The target is a type I restriction endonuclease from the Terrabacteria group, and the sequence used may cover only one domain of it. The site is a largely hydrophobic helical face and a neighbouring strand, and the binder is a 63-residue minibinder with two helices joined by a loop. All structures and outcomes here come from structure prediction, not measurement, and real binding may differ.

Target sequence: MPAWEQRKFSEIAHRSSNASSDPTLLNVEYDDIVSGQGILNKDLNDKAGGKSGLLFEPGDVLYGKLRPYLQNWLLPAFTGIAVGDWWVLKPDEVTSNYLYTMVKSEAFSTVANVSAGSKMPRADWSLISETEFSIPASSNEQEAIGSFFSRLDRLITLHQREPPRMMKEGKNANQYQ

Starting binder: MDEKKLAAMYKRRTLDAKELVDSVPTVFRGYPESMKEKLREKARKVKIGFYLKYLEADKKERQ

Modelled complex:
Amino acid sequence: MPAWEQRKFSEIAHRSSNASSDPTLLNVEYDDIVSGQGILNKDLNDKAGGKSGLLFEPGDVLYGKLRPYLQNWLLPAFTGIAVGDWWVLKPDEVTSNYLYTMVKSEAFSTVANVSAGSKMPRADWSLISETEFSIPASSNEQEAIGSFFSRLDRLITLHQREPPRMMKEGKNANQYQ
Amino acid sequence: MDEKKLAAMYKRRTLDAKELVDSVPTVFRGYPESMKEKLREKARKVKIGFYLKYLEADKKERQ
Repeated sequence: MPAWEQRKFSEIAHRSSNASSDPTLLNVEYDDIVSGQGILNKDLNDKAGGKSGLLFEPGDVLYGKLRPYLQNWLLPAFTGIAVGDWWVLKPDEVTSNYLYTMVKSEAFSTVANVSAGSKMPRADWSLISETEFSIPASSNEQEAIGSFFSRLDRLITLHQREPPRMMKEGKNANQYQ
Repeated sequence: MDEKKLAAMYKRRTLDAKELVDSVPTVFRGYPESMKEKLREKARKVKIGFYLKYLEADKKERQ
């Protein structure tokens, strides 16, 4: 039987607070995300850049803290600037794929939406950080679980895309995943 | 993309999804059976979806 551990989220990951306005970096905003799917809806090179926000790196998890029931999240494979109301989460005790799986889970969503009755609720970092979540004690199990969801999500996205014979040419909004 | 290459692509994706279905007992050892069954069903729906696309592409390739 695999061993599971209860860990406070603060032991699992931390928020990065590195501000950046580097005009050479791509900007990611809520409007760029397909809600609930963790994919971009556009080629970020086609939008105006130069906004300020939080620097993120490949493997960081972007979690949209404003009205978290809107499900704006991303596991980027590139360096960029998260513009708007984001947590940029870096894993401490888990892999990036496992952390991404966790923040998309119902268990995480329940806590993130505790104040959903307000008009513009934001996820409460103090509450999230002190909440215990179950994680596999083994990093191999964490990697296997994260890989499973990463592979499944990729296949779901591919299944939902236009068939190749439907004249889908040129740039693809998913090139940054 | 010609229908032969398209059929091969869908067949590979069907097999990839089948591998995910078959891996659930190992990857999620110790998880509740109801949760494992939900994960199997989610992966199985994707597998079936690609299999149907494979059948359509294969039929067109054969005329």

Initially, the binder's helices lie along target Ala144 to His159, and its loop reaches target Trp4. All mutations are in the binder; residues numbered above 63 always belong to the target. The starting design is the first lead.

## Candidate 1

R13K/L20V/F28Y/L39V makes the modelled interaction much weaker. No reliable pose emerges, so the new contacts are unknown. In the current lead, binder Leu20, Phe28 and Leu39 cover the hydrophobic patch around target Phe148 and Phe149. Shorter valines and an added hydroxyl may fit it poorly, although the mutations cannot be judged separately.

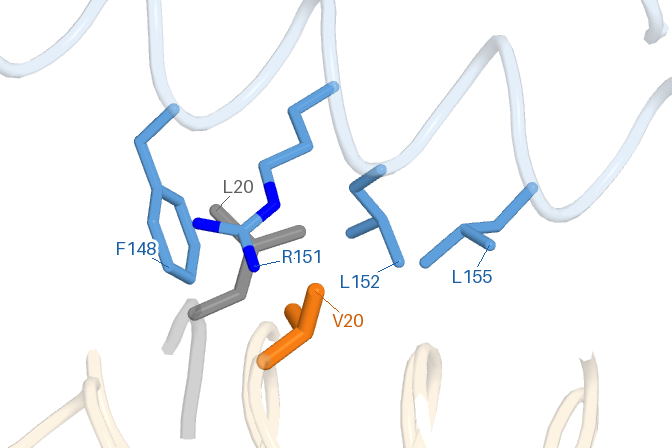
L20V beside target Phe148, Arg151, Leu152 and Leu155, with the old side chain gray, the new one orange and target residues blue. Throughout, dashed lines are the polar contacts of just the one model drawn; the text counts only contacts that most of the models share.

## Candidate 2

L6F/G30P/A43L is expected to hurt. Binder Phe6 gains contact with target Arg165, and Leu43 with Phe148 and Leu152, while Pro30 in the loop only grazes target Trp4. However, binder Arg13, Lys42 and Lys53 lose their packing against Leu155, Leu152 and His159, respectively. The added bulk may disturb the fit of both helices.

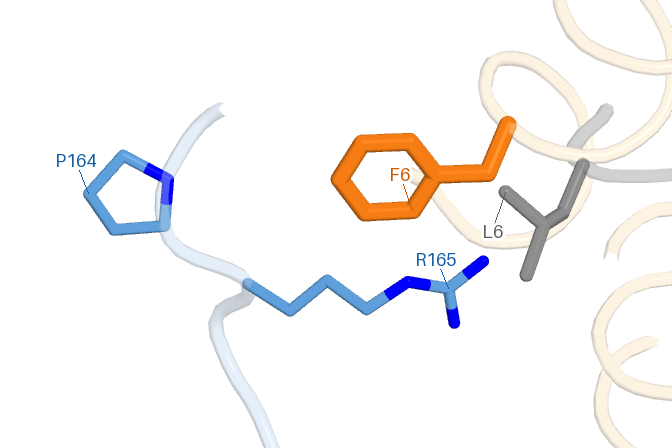
L6F with target Pro164 and Arg165.

## Candidate 3

With A17L/F28W/K42G, predicted binding weakens sharply, and the model cannot place the binder with confidence. Tryptophan may be too large for the space that binder Phe28 fills among target Ile145, Phe148 and Phe149. Glycine removes the side chain that rested on Leu152 and may also destabilize the second helix.

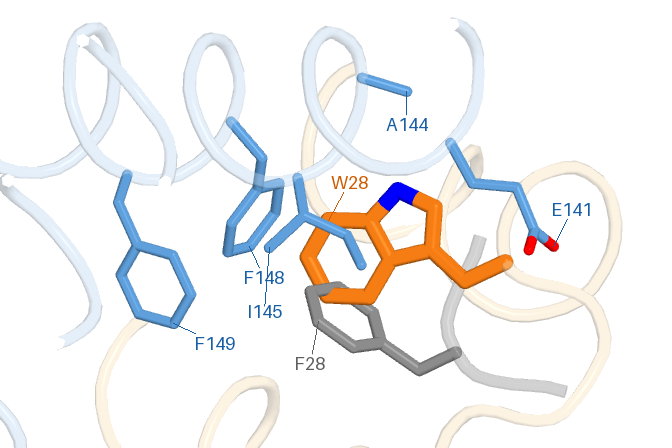
F28W among target Glu141, Ala144, Ile145, Phe148 and Phe149.

## Candidate 4

E19Y/L20Q/F28L/A43I is expected to hurt badly. The pose becomes too uncertain to interpret. The mutations remove binder Glu19's salt bridge to target Arg151, put a polar amide where Leu20 met Phe148 and Leu152, and take away the aromatic ring at position 28. Any of these could contribute.

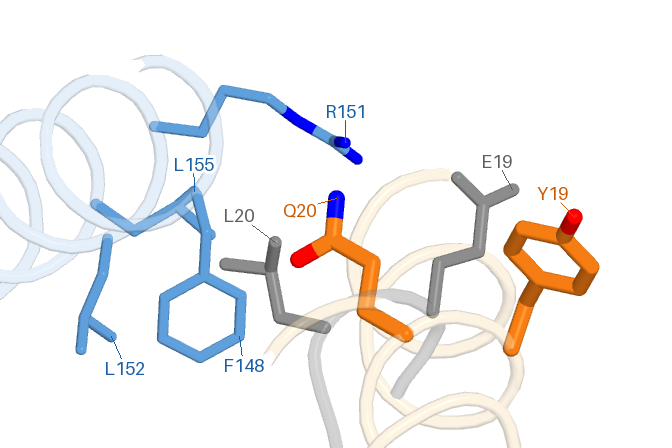
L20Q/E19Y laid onto the earlier design's pose, with target Phe148, Arg151, Leu152 and Leu155.

## Candidate 5

D16Q/S23W/K42Y leaves the modelled interaction about the same. Binder Gln16 lies against target Leu155 as aspartate did. Trp23 spreads over Ala144, Ser147 and Phe148, where serine hardly reached, and Tyr42 keeps Leu152 while adding Ile156. The contacts do not explain why this extra coverage brings no gain.

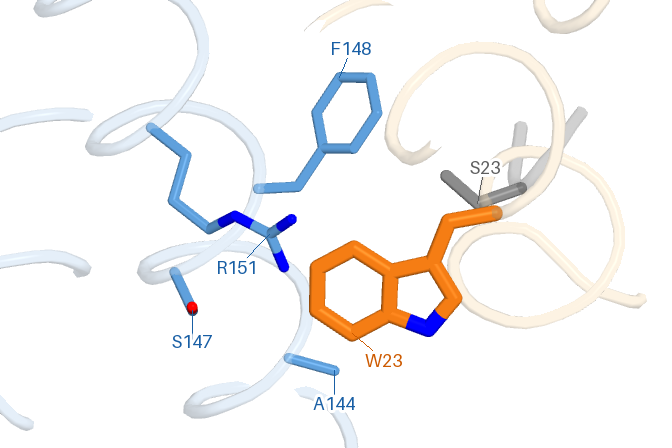
S23W with target Ala144, Ser147, Phe148 and Arg151.

## Candidate 6

L6F/G49A/K53M is predicted to make little difference. Binder Phe6 again meets target Arg165, and Ala49 rests against His159. Met53 retains contact with His159 and adds Glu162, but lacks the amino group that hydrogen-bonded to the His159 backbone. These gains and losses may cancel.

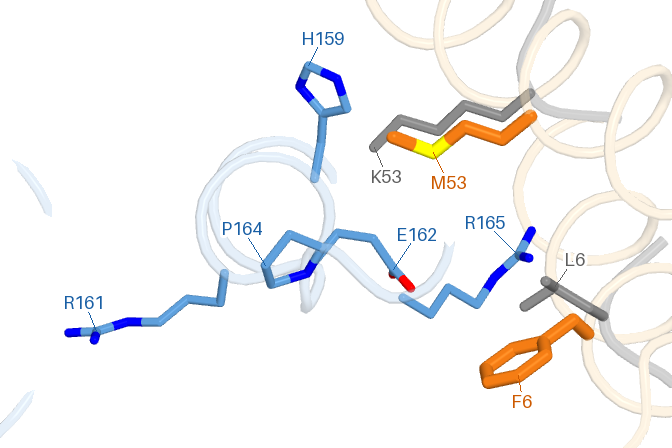
K53M/L6F near target His159, Glu162 and Arg165.

## Candidate 7

For V24I/R29P/G30N/L39M, predicted binding is essentially unchanged. Binder Ile24 and Met39 keep their predecessors' partners, target Phe148 and Phe149, as suits swaps between hydrophobic side chains. In the loop, Pro29 and Asn30 only brush Glu141 or the target's N-terminus.

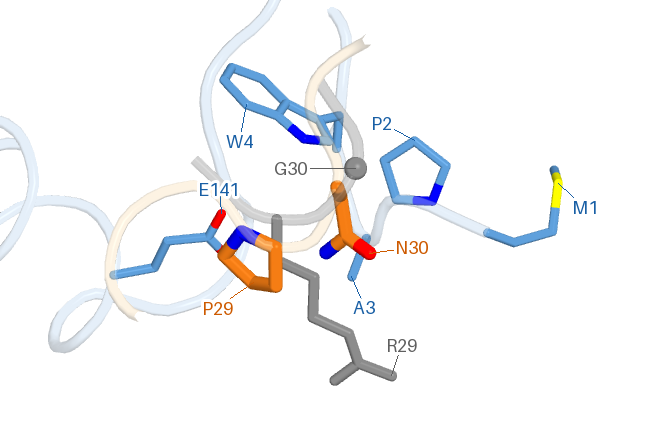
G30N/R29P near target Met1, Pro2, Ala3, Trp4 and Glu141.

## Candidate 8

R13H/R29M/K60E has no clear effect on the modelled interaction. Binder His13 covers target Leu155 and Leu158 as arginine did, and Met29 stays peripheral. Glu60 removes a positive charge near Arg165 but forms no lasting contact, suggesting that this repulsion matters little. The starting design remains the current lead.

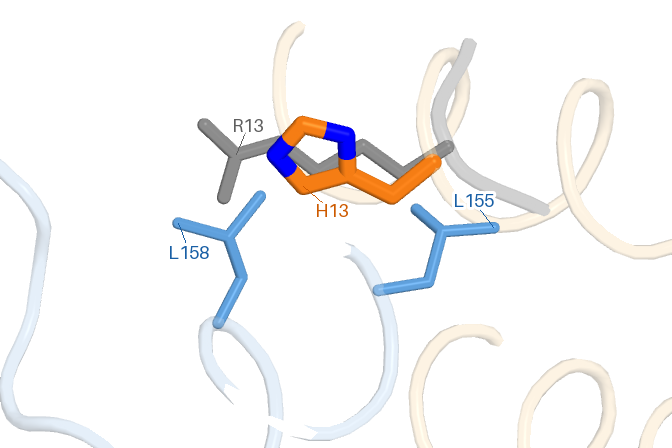
R13H against target Leu155 and Leu158.

## Candidate 9

Y31S/K38R/L39M/G49L makes the modelled interaction much stronger. The binder shifts, and loop residue Ser31 hydrogen-bonds to target Glu141, replacing tyrosine's packing against target Trp4 and Ile145. Binder Pro32 and Met35 now cover that tryptophan. Where Lys38 had no stable partner, Arg38 hydrogen-bonds to the Thr101 backbone and lies along Thr101, Ser105 and Phe149. Met39 extends from Phe149 to Ile145 and Phe148, while Leu49 makes no persistent contact.

Binder Glu19 loses its salt bridge, and Val27 leaves Ala144 and Ile145. The small serine may let the loop settle differently while arginine's long side chain and guanidinium group secure the second helix. No mutation is isolated, and L39M was also in the neutral candidate 7. All four are carried forward in the current lead.

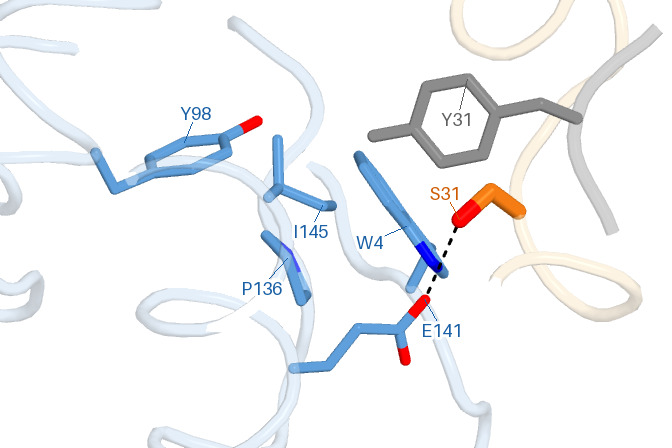
Y31S with target Trp4, Tyr98, Pro136, Glu141 and Ile145.

## Candidate 10

Y10S/A17L/P32L/F50T is expected to hurt severely. No dependable binding arrangement is found. Binder Tyr10 and Phe50 both met target His159, with Phe50 also covering Leu155, and small polar replacements probably cannot span that surface. Leu32 also removes the rigid proline ring that rested on target Trp4.

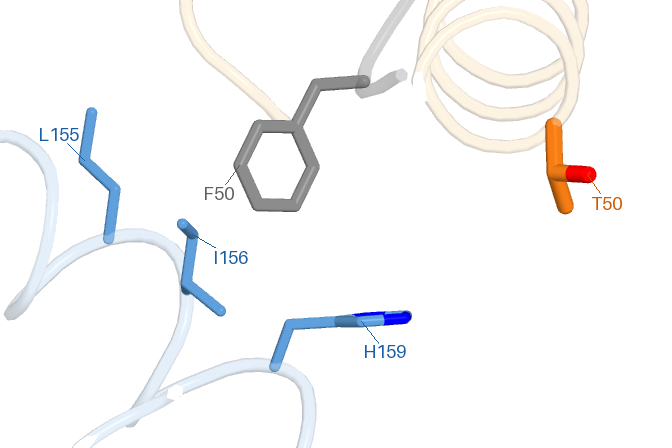
F50T laid onto the earlier design's pose, with target Leu155, Ile156 and His159.

## Candidate 11

The modelled interaction gets much weaker with E19Y/L20Q/K42M/F50V, and the binder's position is unresolved. In the current lead, binder Lys42 lies across target Phe149 and Leu152 and forms a salt bridge with Asp153, which methionine cannot do. Gln20 and Val50 also reduce hydrophobic coverage. Glu19 had already lost its partner, so it seems a less likely cause.

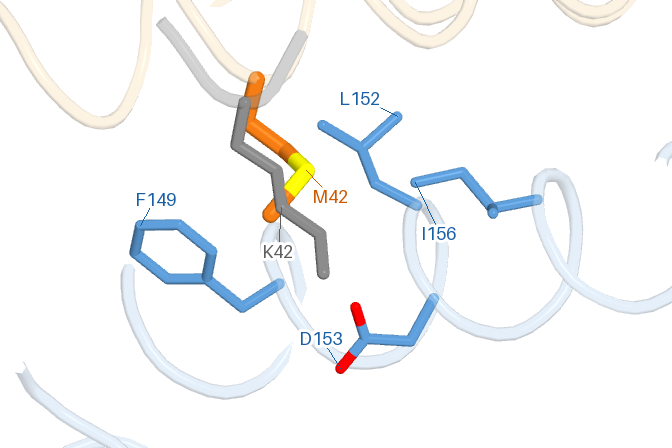
K42M beside target Phe149, Leu152, Asp153 and Ile156.

## Candidate 12

Y10N/R13Y/F28I/F50W brings a large drop in predicted binding. Without a trustworthy pose, the cause is uncertain. Branched isoleucine may not reproduce the flat ring of binder Phe28 against target Ala144, Ile145 and Phe148. Tyr13 and Trp50 could crowd Leu155, while Asn10 removes a ring beside His159.

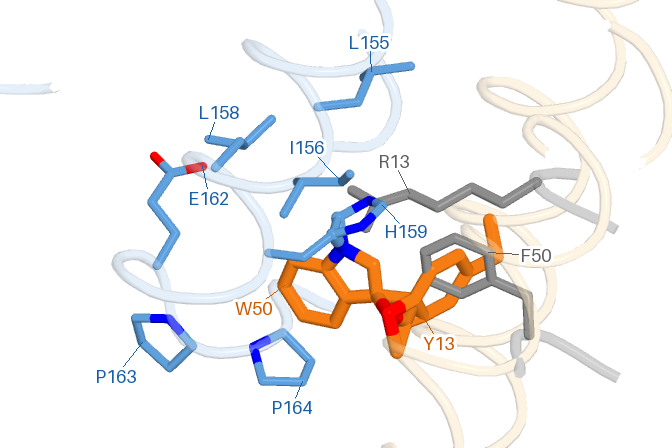
R13Y/F50W with target Leu155, Ile156, Leu158 and His159.

## Candidate 13

L20W/F28M/R38E is expected to hurt substantially. Binder Glu38 gives up target Thr101 and Ser105; it hydrogen-bonds to the Glu106 backbone but sits near that residue's negative charge. Met28 loses Ala144 and Phe148 while gaining Phe149. Trp20 reaches Leu155, which binder Arg13 and Asp16 no longer touch. Repulsion and disrupted packing plausibly outweigh the new contacts.

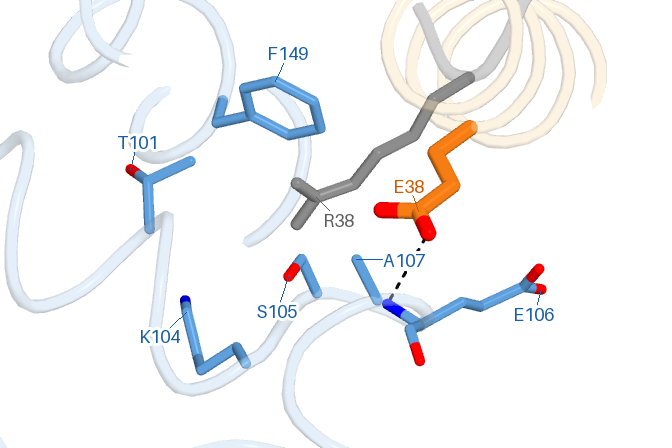
R38E with target Thr101, Ser105, Glu106 and Phe149.

## Candidate 14

With R13H/L20F/R38L, the modelled interaction is far weaker. The pose moves, and binder Leu38 keeps only target Phe149, having no side-chain donor for the Thr101 backbone. Phe20 retains leucine's partners, while His13 loses Leu158. Since R13H appeared in a neutral candidate, the loss of Arg38 or the extra bulk at position 20 is more suspect.

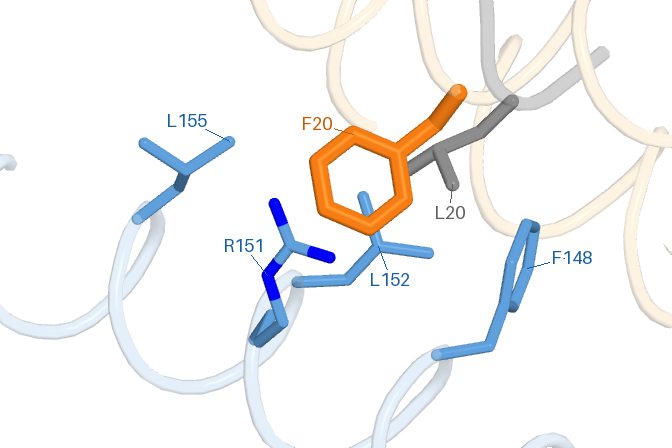
L20F with target Phe148, Arg151, Leu152 and Leu155.

## Candidate 15

T26E/M39L/K42Q weakens predicted binding greatly. Binder Gln42 keeps target Leu152 but loses Phe149 and the Asp153 salt bridge, Leu39 no longer reaches Ile145, and Glu26 finds no partner. As the binder shifts, Ser31 parts from Glu141 and Pro32 from target Trp4, despite a new hydrogen bond from Tyr10 to Glu162. The second helix may therefore help position the loop.

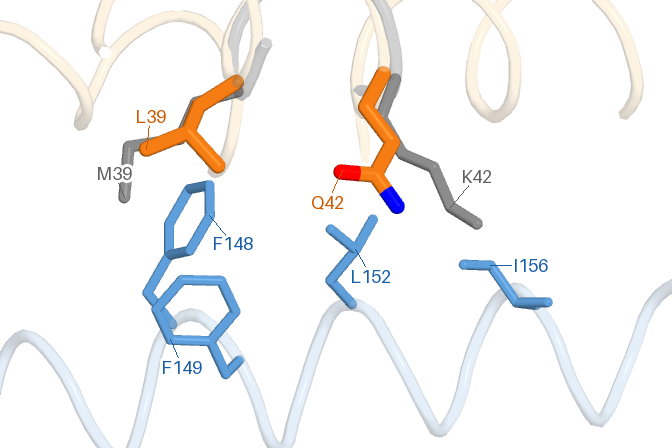
K42Q/M39L with the old binder laid onto the new pose, beside target Phe148, Phe149, Leu152 and Ile156.

## Candidate 16

L6D/A17L/F50Y is expected to help. Binder Tyr50 keeps the ring contacts with target Leu155 and His159 and adds a hydrogen bond to the Leu155 backbone. Leu17 sits against Leu155, which alanine only skimmed, and Leu49 now meets His159. Asp6, like leucine before it, has no steady partner.

Binder Asp16, Leu20 and Ala43 lose contact with Leu155, Arg151 and Phe148, respectively. A closer fit around Leu155 probably compensates, although the credit cannot be divided. A17L was also in candidates 3 and 10, so their losses more likely reflect its companions. This candidate becomes the current lead, with all three mutations retained.

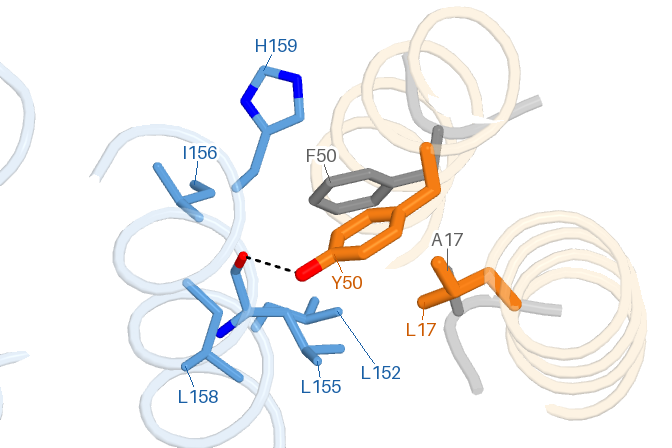
F50Y/A17L with target Leu152, Leu155, Ile156 and His159.

## Candidate 17

R38K/M39L/L49A/Y50F makes the modelled interaction considerably weaker. Binder Lys38 holds no stable contact, suggesting that positive charge alone cannot replace arginine. Leu39 keeps only target Phe149, Ala49 scarcely reaches His159, and Phe50 lacks the hydrogen bond to Leu155. The pose shifts and the loop loses Glu141 and target Trp4. Binder Glu19's salt bridge to Arg151 returns without rescuing the design.

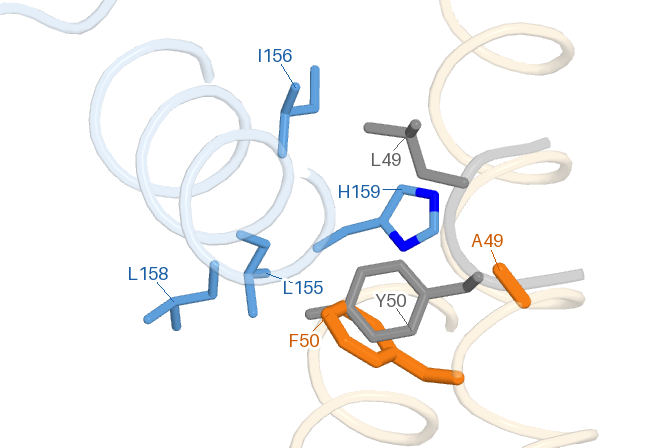
Y50F/L49A with target Leu155, Ile156, Leu158 and His159.

## Candidate 18

A large loss in predicted binding follows L20D/G30W/R38L. Binder Asp20 still touches target Phe148 and gains a salt bridge with Arg151, but a carboxylate beside this hydrophobic face is probably costly to strip of water. Leu38 again loses Thr101 and Ser105, and Trp30 makes only glancing contact with target Trp4 and Glu141.

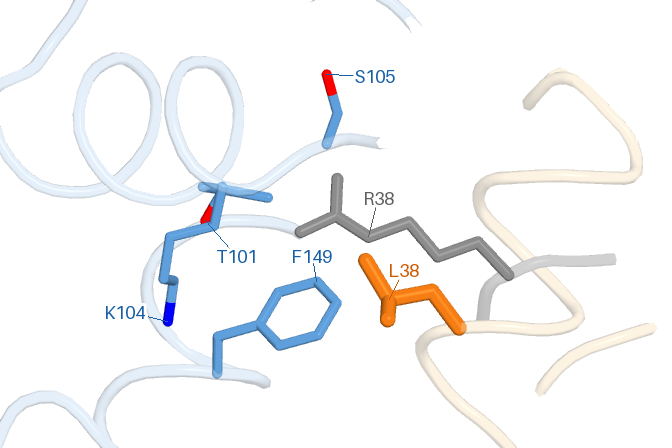
R38L with target Thr101, Lys104, Ser105 and Phe149.

## Candidate 19

G30S/M39I/Y50F/K53P is expected to hurt markedly. Binder Ile39 loses target Ile145 and Phe148, Phe50 loses Leu155, and Pro53 gives up His159 and may distort the second helix. Ser30 remains peripheral. In the shifted pose, Ser31 no longer bonds to Glu141, and a new hydrogen bond from binder Arg13 to the Glu162 backbone appears insufficient to compensate.

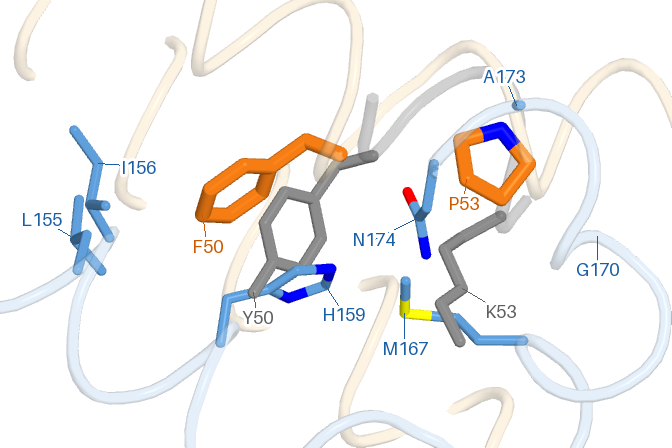
Y50F/K53P with the old binder laid onto the new pose, near target Leu155, Ile156 and His159.

## Final design and target preferences

The best design overall is candidate 16, carrying L6D/A17L/Y31S/K38R/L39M/G49L/F50Y. Its interface is modelled with confidence, and its predicted binding is much stronger than that of the starting design.

Final binder: MDEKKDAAMYKRRTLDLKELVDSVPTVFRGSPESMKERMREKARKVKILYYLKYLEADKKERQ

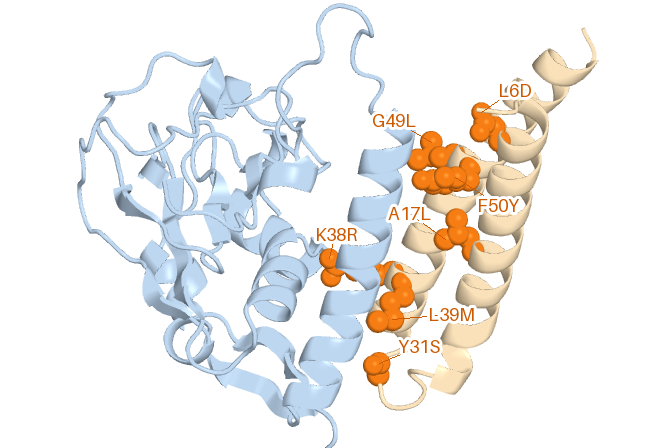
The final complex, with the target pale blue, the binder pale orange and side chains that differ from the start as orange spheres.

The predictions favor well-fitted hydrophobic side chains along the target helix. Binder Leu20, Val24, Phe28 and Met39 together cover target Ala144, Ile145, Phe148 and Phe149, while Leu17, Val46, Leu49 and Tyr50 cover Leu152, Leu155, Ile156 and His159. In and just after the loop, Pro32 and Met35 rest on target Trp4.

Around this core, they favor specific polar groups: a small hydroxyl at binder position 31 for target Glu141, arginine at 38 for the Thr101 backbone, lysine at 42 for Asp153, and tyrosine at 50 for the Leu155 backbone. Binder Lys53 bonds to the His159 backbone, although methionine was tolerated there in the starting design.

Because mutations always came in groups, these preferences are inferences. Every candidate that replaces binder Leu20, Phe28 or Arg38 is predicted to bind much more weakly, as is every one that replaces Met39 or Lys42 after the shift in candidate 9. The predictions also argue against small side chains or tryptophan at position 50, proline at 53, and trading core packing for peripheral contacts or a salt bridge to target Arg151.